# Variants of a minibinder against an Aeromonas VOC family protein

Target, a VOC family protein from Aeromonas: MTIRAIDHFTLRTRALEQTVAFYREVVGLQEGVRPPFPFAGRWLYADGRPLLHLVASGTDEGLASYLGVRGKDHGSGCIDHISLRAEGADEVQARLLRLDIPFVSRLIPERGELQLFLQDNNGVMVELLFLNDTSQEDKR

Starting binder: RAPSPYDRIYIRRFRKKDGKIYYRIEQYRGGKRIKALEYTEAEFERKFKEAFGFEPNYERLKRLFKRNISLANLVVRKLQ

Structure prediction before any mutation:
């Protein structure tokens, strides 16, 4: 078996600029270089990798030819949420408070891990997952 | 979840007979009130702005404290 990891997620949105702003300013991804696809989009990076590919939804013929036609660009279907590993829980929570972003926090008692759940402007639920101090045991 | 984290934290804003507005933060563990912090509005606003860089909003904080115990504990830590 040769699957190694999730490579990226692609999101279609009617509100491209607002969605870029959410993932840059709220989540903390960085915008970066995107290949010259025949349809509008923006790429957002985490840790030097293009983790989130945003695509402007609409009647773009290039998009329909390349990726096909979709009927929905809100919510995430049966995918309940995406989970992003994050660091700096205090700083992130202070940022969410400053930006007035609604979120729900959950502590996972068995592992001492913190989950923050927030929703983007497209109805996609995003989890920020903070591992406890022992999260470094596998890095040696 | 060390012995320090509280499992419920409530924030109230009220006026006393001296005409000043106060904030009271009540911190619970296991159904018992362990600690209560109280500030004049001026003290609370100053400390909050020092810690977070913007003016507090009571209705926002009240709602957030209900849903986000991790955030409530963070605020309590930064105010002390």
């Amino acid at each position: 078996m040769t699957i190694r990891a999730i490579d990226h997620f692609t999101l279609r949105t009617r509100a491209l600029e607002q969605t870029v702003a959410f993932y840059r300013e709220v989540v903390g991804l960085q915008e970066g270089v995107r290949p010259p696809f025949p349809f509008a989009g923006r790429w957002l990076y985490a840790d030097g990798r293009p983790l989130l590919h945003l695509v402007a939804s609409g009647t773009d013929e290039g998009l329909a030819s390349y990726l096909g036609v979709r009927g929905k660009d809100h919510g995430s279907g049966c995918i309940d949420h995406i989970s992003l590993r994050a660091e700096g829980a205090d700083e992130v929570q202070a940022r969410l408070l400053r930006l007035d972003i609604p979120f729900v926090s959950r502590l996972i008692p068995e592992r001492g891990e913190l989950q923050l759940f927030l929703q983007d402007n497209n109805g996609v639920m995003v989890e920020l997952l903070f591992l406890n101090d022992t999260s470094q045991e596998d890095k040696r | 979840r060390a012995p320090s984290p509280y499992d419920r934290i409530y924030i109230r804003r009220f006026r006393k007979k001296d005409g000043k507005i106060y904030y009271r933060i009540e911190q619970y563990r296991g159904g018992k009130r362990i600690k209560a912090l109280e500030y004049t509005e001026a003290e609370f606003e100053r400390k909050f702005k020092e810690a977070f860089g913007f003016e507090p909003n009571y209705e926002r904080l009240k709602r957030l404290f209900k849903r986000n115990i991790s955030l409530a504990n963070l605020v309590v830590r930064k105010l002390q």

All structures and effects on binding described here are computed predictions, not laboratory measurements.

1. F52E/L64I/R67E ranks far worse than the starting binder, which is the initial working design. Binder Phe52, in helix 1, rests on target Ala94 and Leu97, while Leu64 and Arg67 in helix 2 only graze the target. The mutant cannot be placed reliably. A charged glutamate against a nonpolar patch is a plausible cause, although the three replacements are not separated.

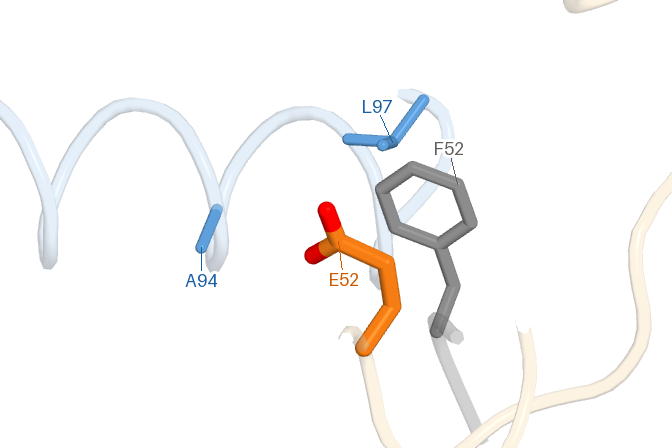
F52E beside target Ala94 and Leu97, with the old side chain in gray, the new one in orange and target residues in blue. The close-ups each come from a single predicted structure, whose polar contacts are dashed; the text counts only contacts that most of the models share.

2. R1E/F54Y/R67K is predicted to bind far worse. Binder Phe54, in a loop, lies against target Leu97 and Arg98, whereas the two replaced arginines make only marginal contact. No dependable complex emerges, so it is only an inference that the added tyrosine hydroxyl fits poorly here.

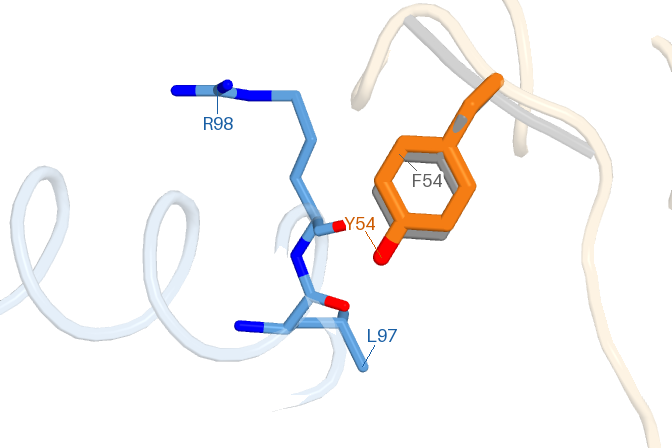
F54Y overlaid on the working design's pose, near target Leu97 and Arg98.

3. F54Y/L64W/N68L is computed to be strongly unfavorable, and its binding position is uncertain. The binder's loop residue Asn68 normally hydrogen-bonds to the backbone of target Phe103 and Ser105, which a leucine side chain cannot do. The repeated tyrosine, or a bulky tryptophan near target Leu97, may also contribute.

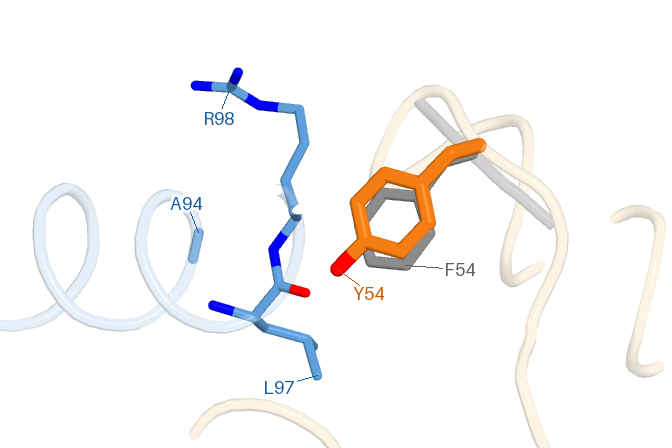
F54Y overlaid on the working design's pose, near target Ala94, Leu97 and Arg98.

4. With F54M/R60E, the modelled interface deteriorates sharply, leaving no well-defined arrangement. Binder Arg60, in helix 2, forms a salt bridge with target Asp100 and a hydrogen bond to the backbone of target Leu97. Glutamate would supply neither and could repel the aspartate, while methionine removes the aromatic ring at binder position 54.

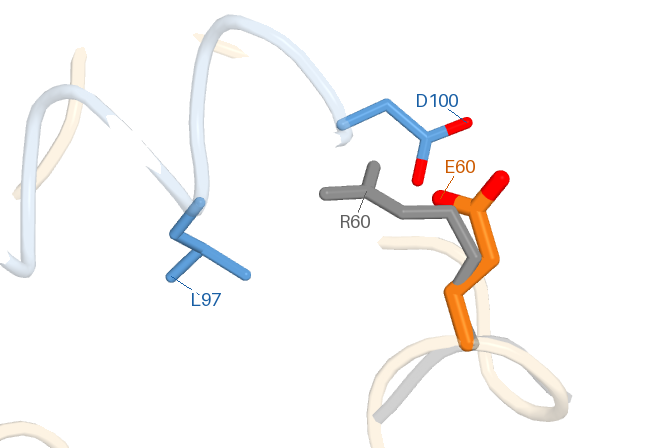
R60E overlaid on the working design's pose, near target Leu97 and Asp100.

5. K20E/E50K/R60K ranks about the same and is not retained. Binder positions 20 and 50 have no stable target contact before or after. Binder Lys60 keeps the hydrogen bond to the backbone of target Leu97 but loses the packing and salt bridge with target Asp100. This suggests that the bridge is dispensable if a long, positive hydrogen-bond donor remains.

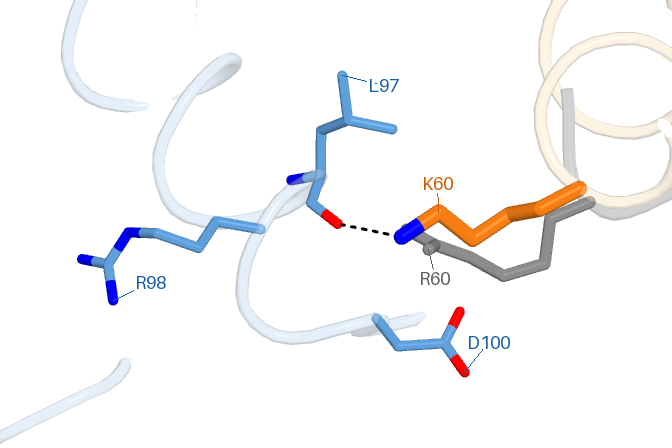
R60K with target Leu97, Arg98 and Asp100.

6. F52P/R60L/L71A is expected to hurt greatly, and yields no trustworthy contacts. Binder Leu71, in helix 3, sits against target Leu97 and Phe103, and alanine is probably too short to fill that space. Proline may also distort helix 1, and leucine cannot reproduce the polar contacts of binder Arg60.

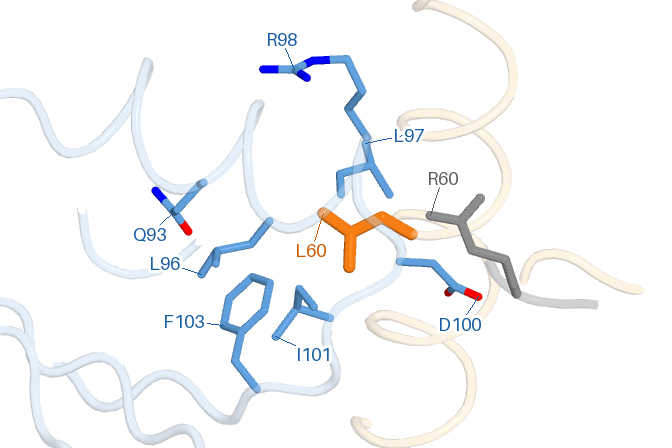
R60L overlaid on the working design's pose, among target residues including Leu97, Arg98 and Asp100.

7. F54M/R67Q/L74I ranks far worse. In the working design, binder Leu74 in helix 3 leans on target Asp90, and binder Arg67 brushes target Val104 and Ser105. The mutant's contacts are unresolved. It shares F54M with mutant 4, which points to the lost ring against target Leu97 and Arg98 without isolating it.

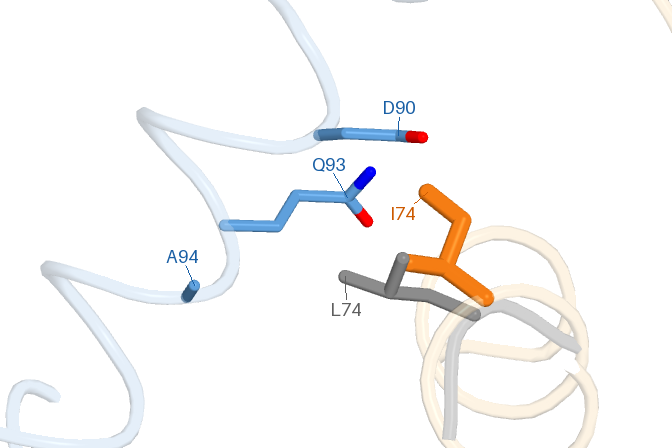
L74I overlaid on the working design's pose, near target Asp90, Gln93 and Ala94.

8. N68S/L71Q/R77N is predicted to bind worse and has no reliable placement. Serine may be too short for the hydrogen bonds made by binder Asn68, and glutamine brings a polar amide toward target Leu97 and Phe103. Asparagine also lacks the charge that lets binder Arg77, in helix 3, pair with target Asp90.

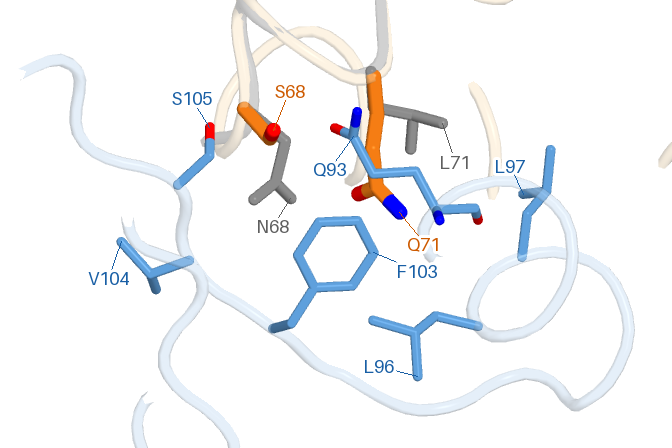
N68S/L71Q overlaid on the working design's pose, with target residues including Leu97, Phe103 and Ser105.

9. For R1E/N68D/L71H, the effect is computed to be highly unfavorable, and the starting binder remains the working design. The new contacts cannot be read with confidence. Unlike binder Asn68, aspartate has no side-chain donor for the target backbone, and histidine probably suits the nonpolar surface beneath binder Leu71 poorly.

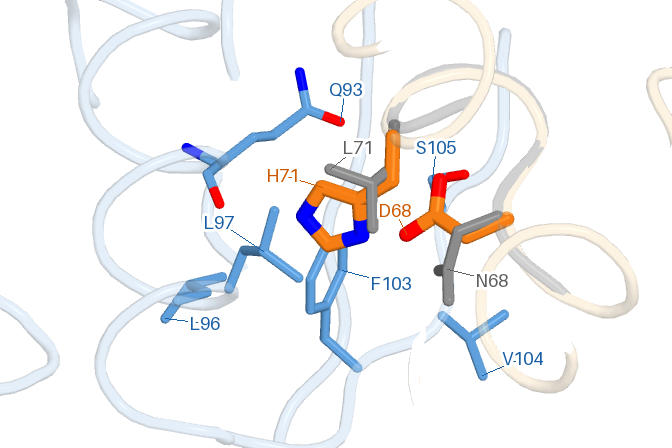
N68D/L71H overlaid on the working design's pose, with target residues including Gln93, Phe103 and Ser105.

10. With P3L/S4Y/N73H, the modelled interface improves, and this mutant becomes the working design. None of the three original residues touches the target consistently. In the binder's N-terminal loop, Tyr4 now lies on target Leu107 and Leu3 grazes target Asp133, while His73 in helix 3 makes no lasting contact. Binder Ile69 also gains contact with target Leu107, and binder Ser70 gains a hydrogen bond to target Ser105. Wider coverage of this target strand may explain the gain.

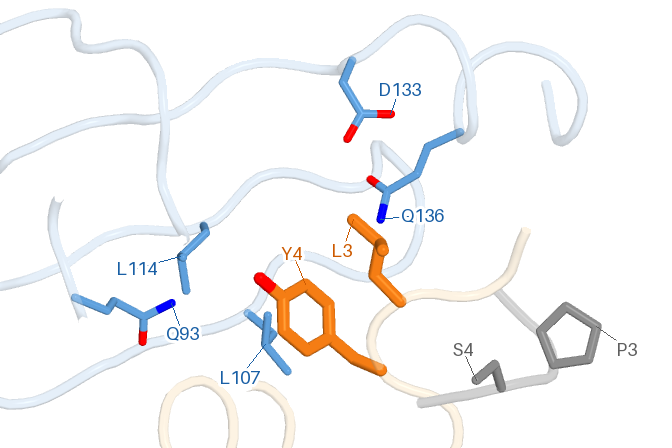
P3L/S4Y with target residues including Leu107 and Asp133, the previous binder overlaid on the new pose.

11. R1S/H73N is expected to help and is carried forward. Binder Arg1 lies close to the similarly charged target Lys139, so neutral serine, which has no persistent contact, may relieve repulsion. Binder position 73 returns to asparagine, still without a regular target partner. The contact between binder Ile69 and target Leu107 disappears, so it seems inessential.

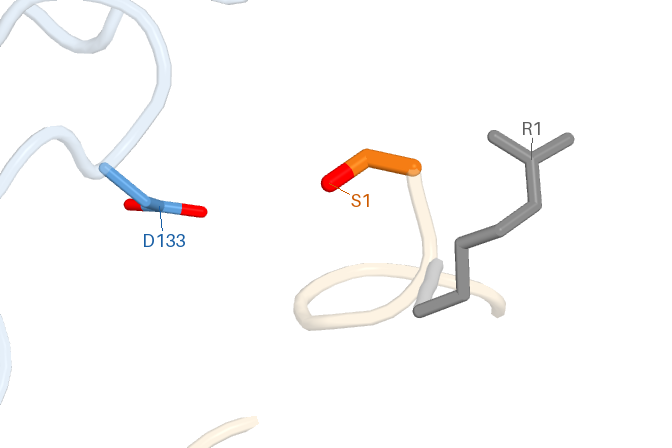
R1S with target Asp133, the previous binder overlaid on the new pose.

12. Q27R/K62S/L64H is predicted to bind better and becomes the working design. Where binder Leu64 only skims target Leu97, His64 packs against target Leu97 and Phe103 and hydrogen-bonds to target Asp100. Its polar ring appears suited to this boundary between nonpolar and acidic surface. Binder positions 27 and 62 make no sustained contact in either design. The binder shifts, bringing its Arg63 into a salt bridge with target Asp100, its Leu61 onto target Leu97, and its Arg60 into a hydrogen bond with the backbone of target Arg98. In exchange, binder Phe52, Ser70 and Leu74 lose contacts with target Leu97, Ser105 and Gln93, respectively.

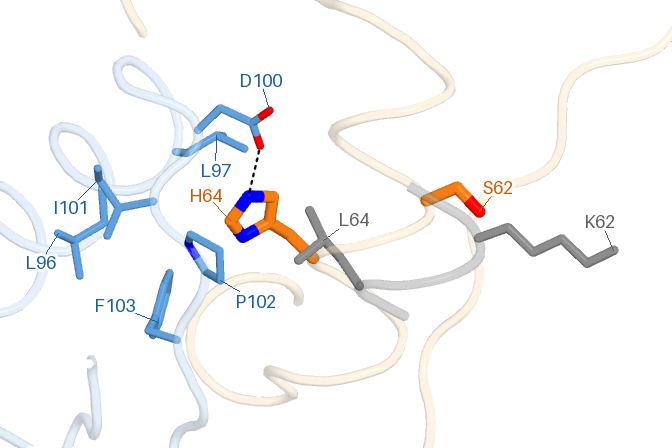
K62S/L64H with target residues including Leu97, Asp100 and Phe103.

13. F54Q/R60I/L71Q ranks far worse than the new working design and gives no credible complex. All three original residues pack against target Leu97. The two glutamines would make its surroundings more polar, and isoleucine would forfeit the hydrogen bonds and salt bridge of binder Arg60, so the damage probably has several sources.

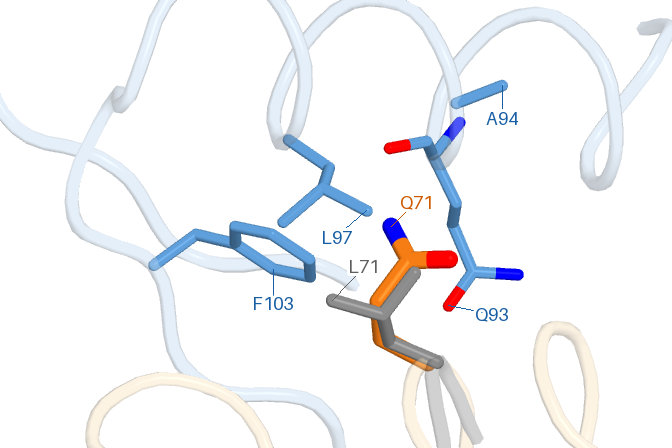
L71Q overlaid on the working design's pose, near target Gln93, Ala94, Leu97 and Phe103.

14. S1Q/H64S is computed to be unfavorable. Binder Ser64 scarcely reaches target Leu97 and lacks the histidine's contacts with target Phe103 and Asp100. Binder Arg60 also stops packing against target Leu97, and a new contact between binder Pro5 and target Pro109 does not compensate. Since neither residue at binder position 1 engages the target steadily, losing the histidine is the likelier cause.

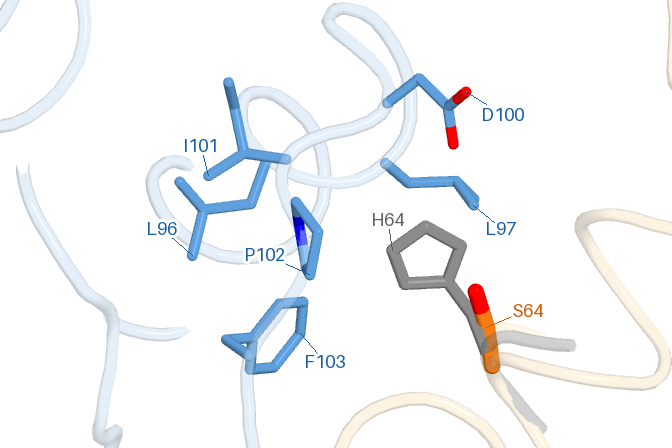
H64S with target residues including Leu97, Asp100 and Phe103.

15. The modelled interface deteriorates severely with R60W/L71W/L74V, and the binder's position becomes uncertain. Tryptophans may be too bulky for the spaces that binder Arg60 and Leu71 occupy around target Leu97, and the charge facing target Asp100 from position 60 is gone. Valine also has less reach toward target Asp90 than leucine.

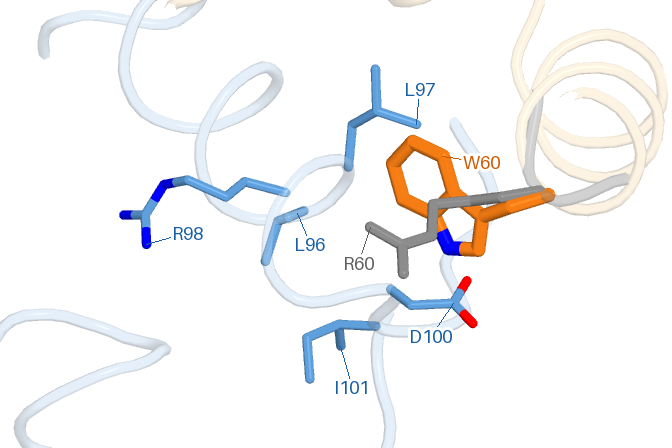
R60W overlaid on the working design's pose, among target residues including Leu97, Arg98 and Asp100.

16. R67W/L74I leaves predicted binding essentially unchanged and is not adopted. Binder Trp67 trades the arginine's glancing contacts for a backbone-to-backbone hydrogen bond with target Ser105, and binder Ile74 touches target Gln93 as well as Asp90. These added contacts bring no evident gain. Tolerance of L74I here suggests that it is not the main problem in mutant 7, although the backgrounds differ.

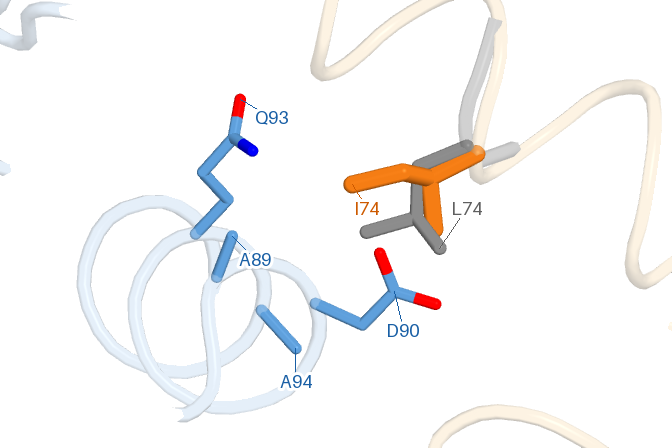
L74I with target Ala89, Asp90, Gln93 and Ala94.

The best design overall is mutant 12. It carries R1S/P3L/S4Y/Q27R/K62S/L64H relative to the starting binder, ranks far better than that binder, and has a confidently predicted interface.

Final binder: SALYPYDRIYIRRFRKKDGKIYYRIERYRGGKRIKALEYTEAEFERKFKEAFGFEPNYERLSRHFKRNISLANLVVRKLQ

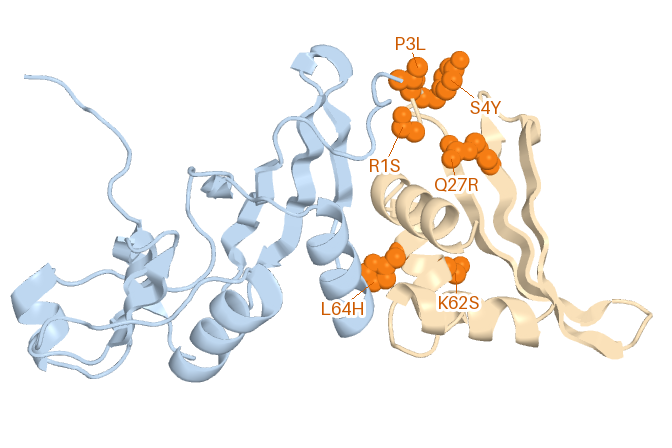
The whole final complex, with the target in pale blue, the binder in pale orange and side chains that differ from the start as orange spheres.

The predictions favor a binder that surrounds target Leu97 and the neighboring Ala94 and Phe103 with nonpolar side chains, here binder Phe48, Phe52, Phe54, Leu61 and Leu71. At the edge of this patch, they favor a long, positive donor at binder position 60 (arginine, with lysine apparently tolerated) and a histidine at 64 that both packs and hydrogen-bonds to target Asp100, alongside binder Arg63. Binder Asn68 supplies an amide for the backbone of target residues 103 to 105, binder Ser70 bonds to target Gln93, and binder Leu74 and Arg77 meet target Asp90. A neutral first residue and an N-terminal loop covering target Leu107, through binder Pro5 in the final model, also appear useful.

The predictions disfavor mutants that replace binder Phe52, Phe54 or Asn68, put an acidic or nonpolar residue at position 60, shrink His64 to serine, or make Leu71 much smaller, bulkier or polar. Because every mutant combines replacements, these preferences at individual positions remain inferences.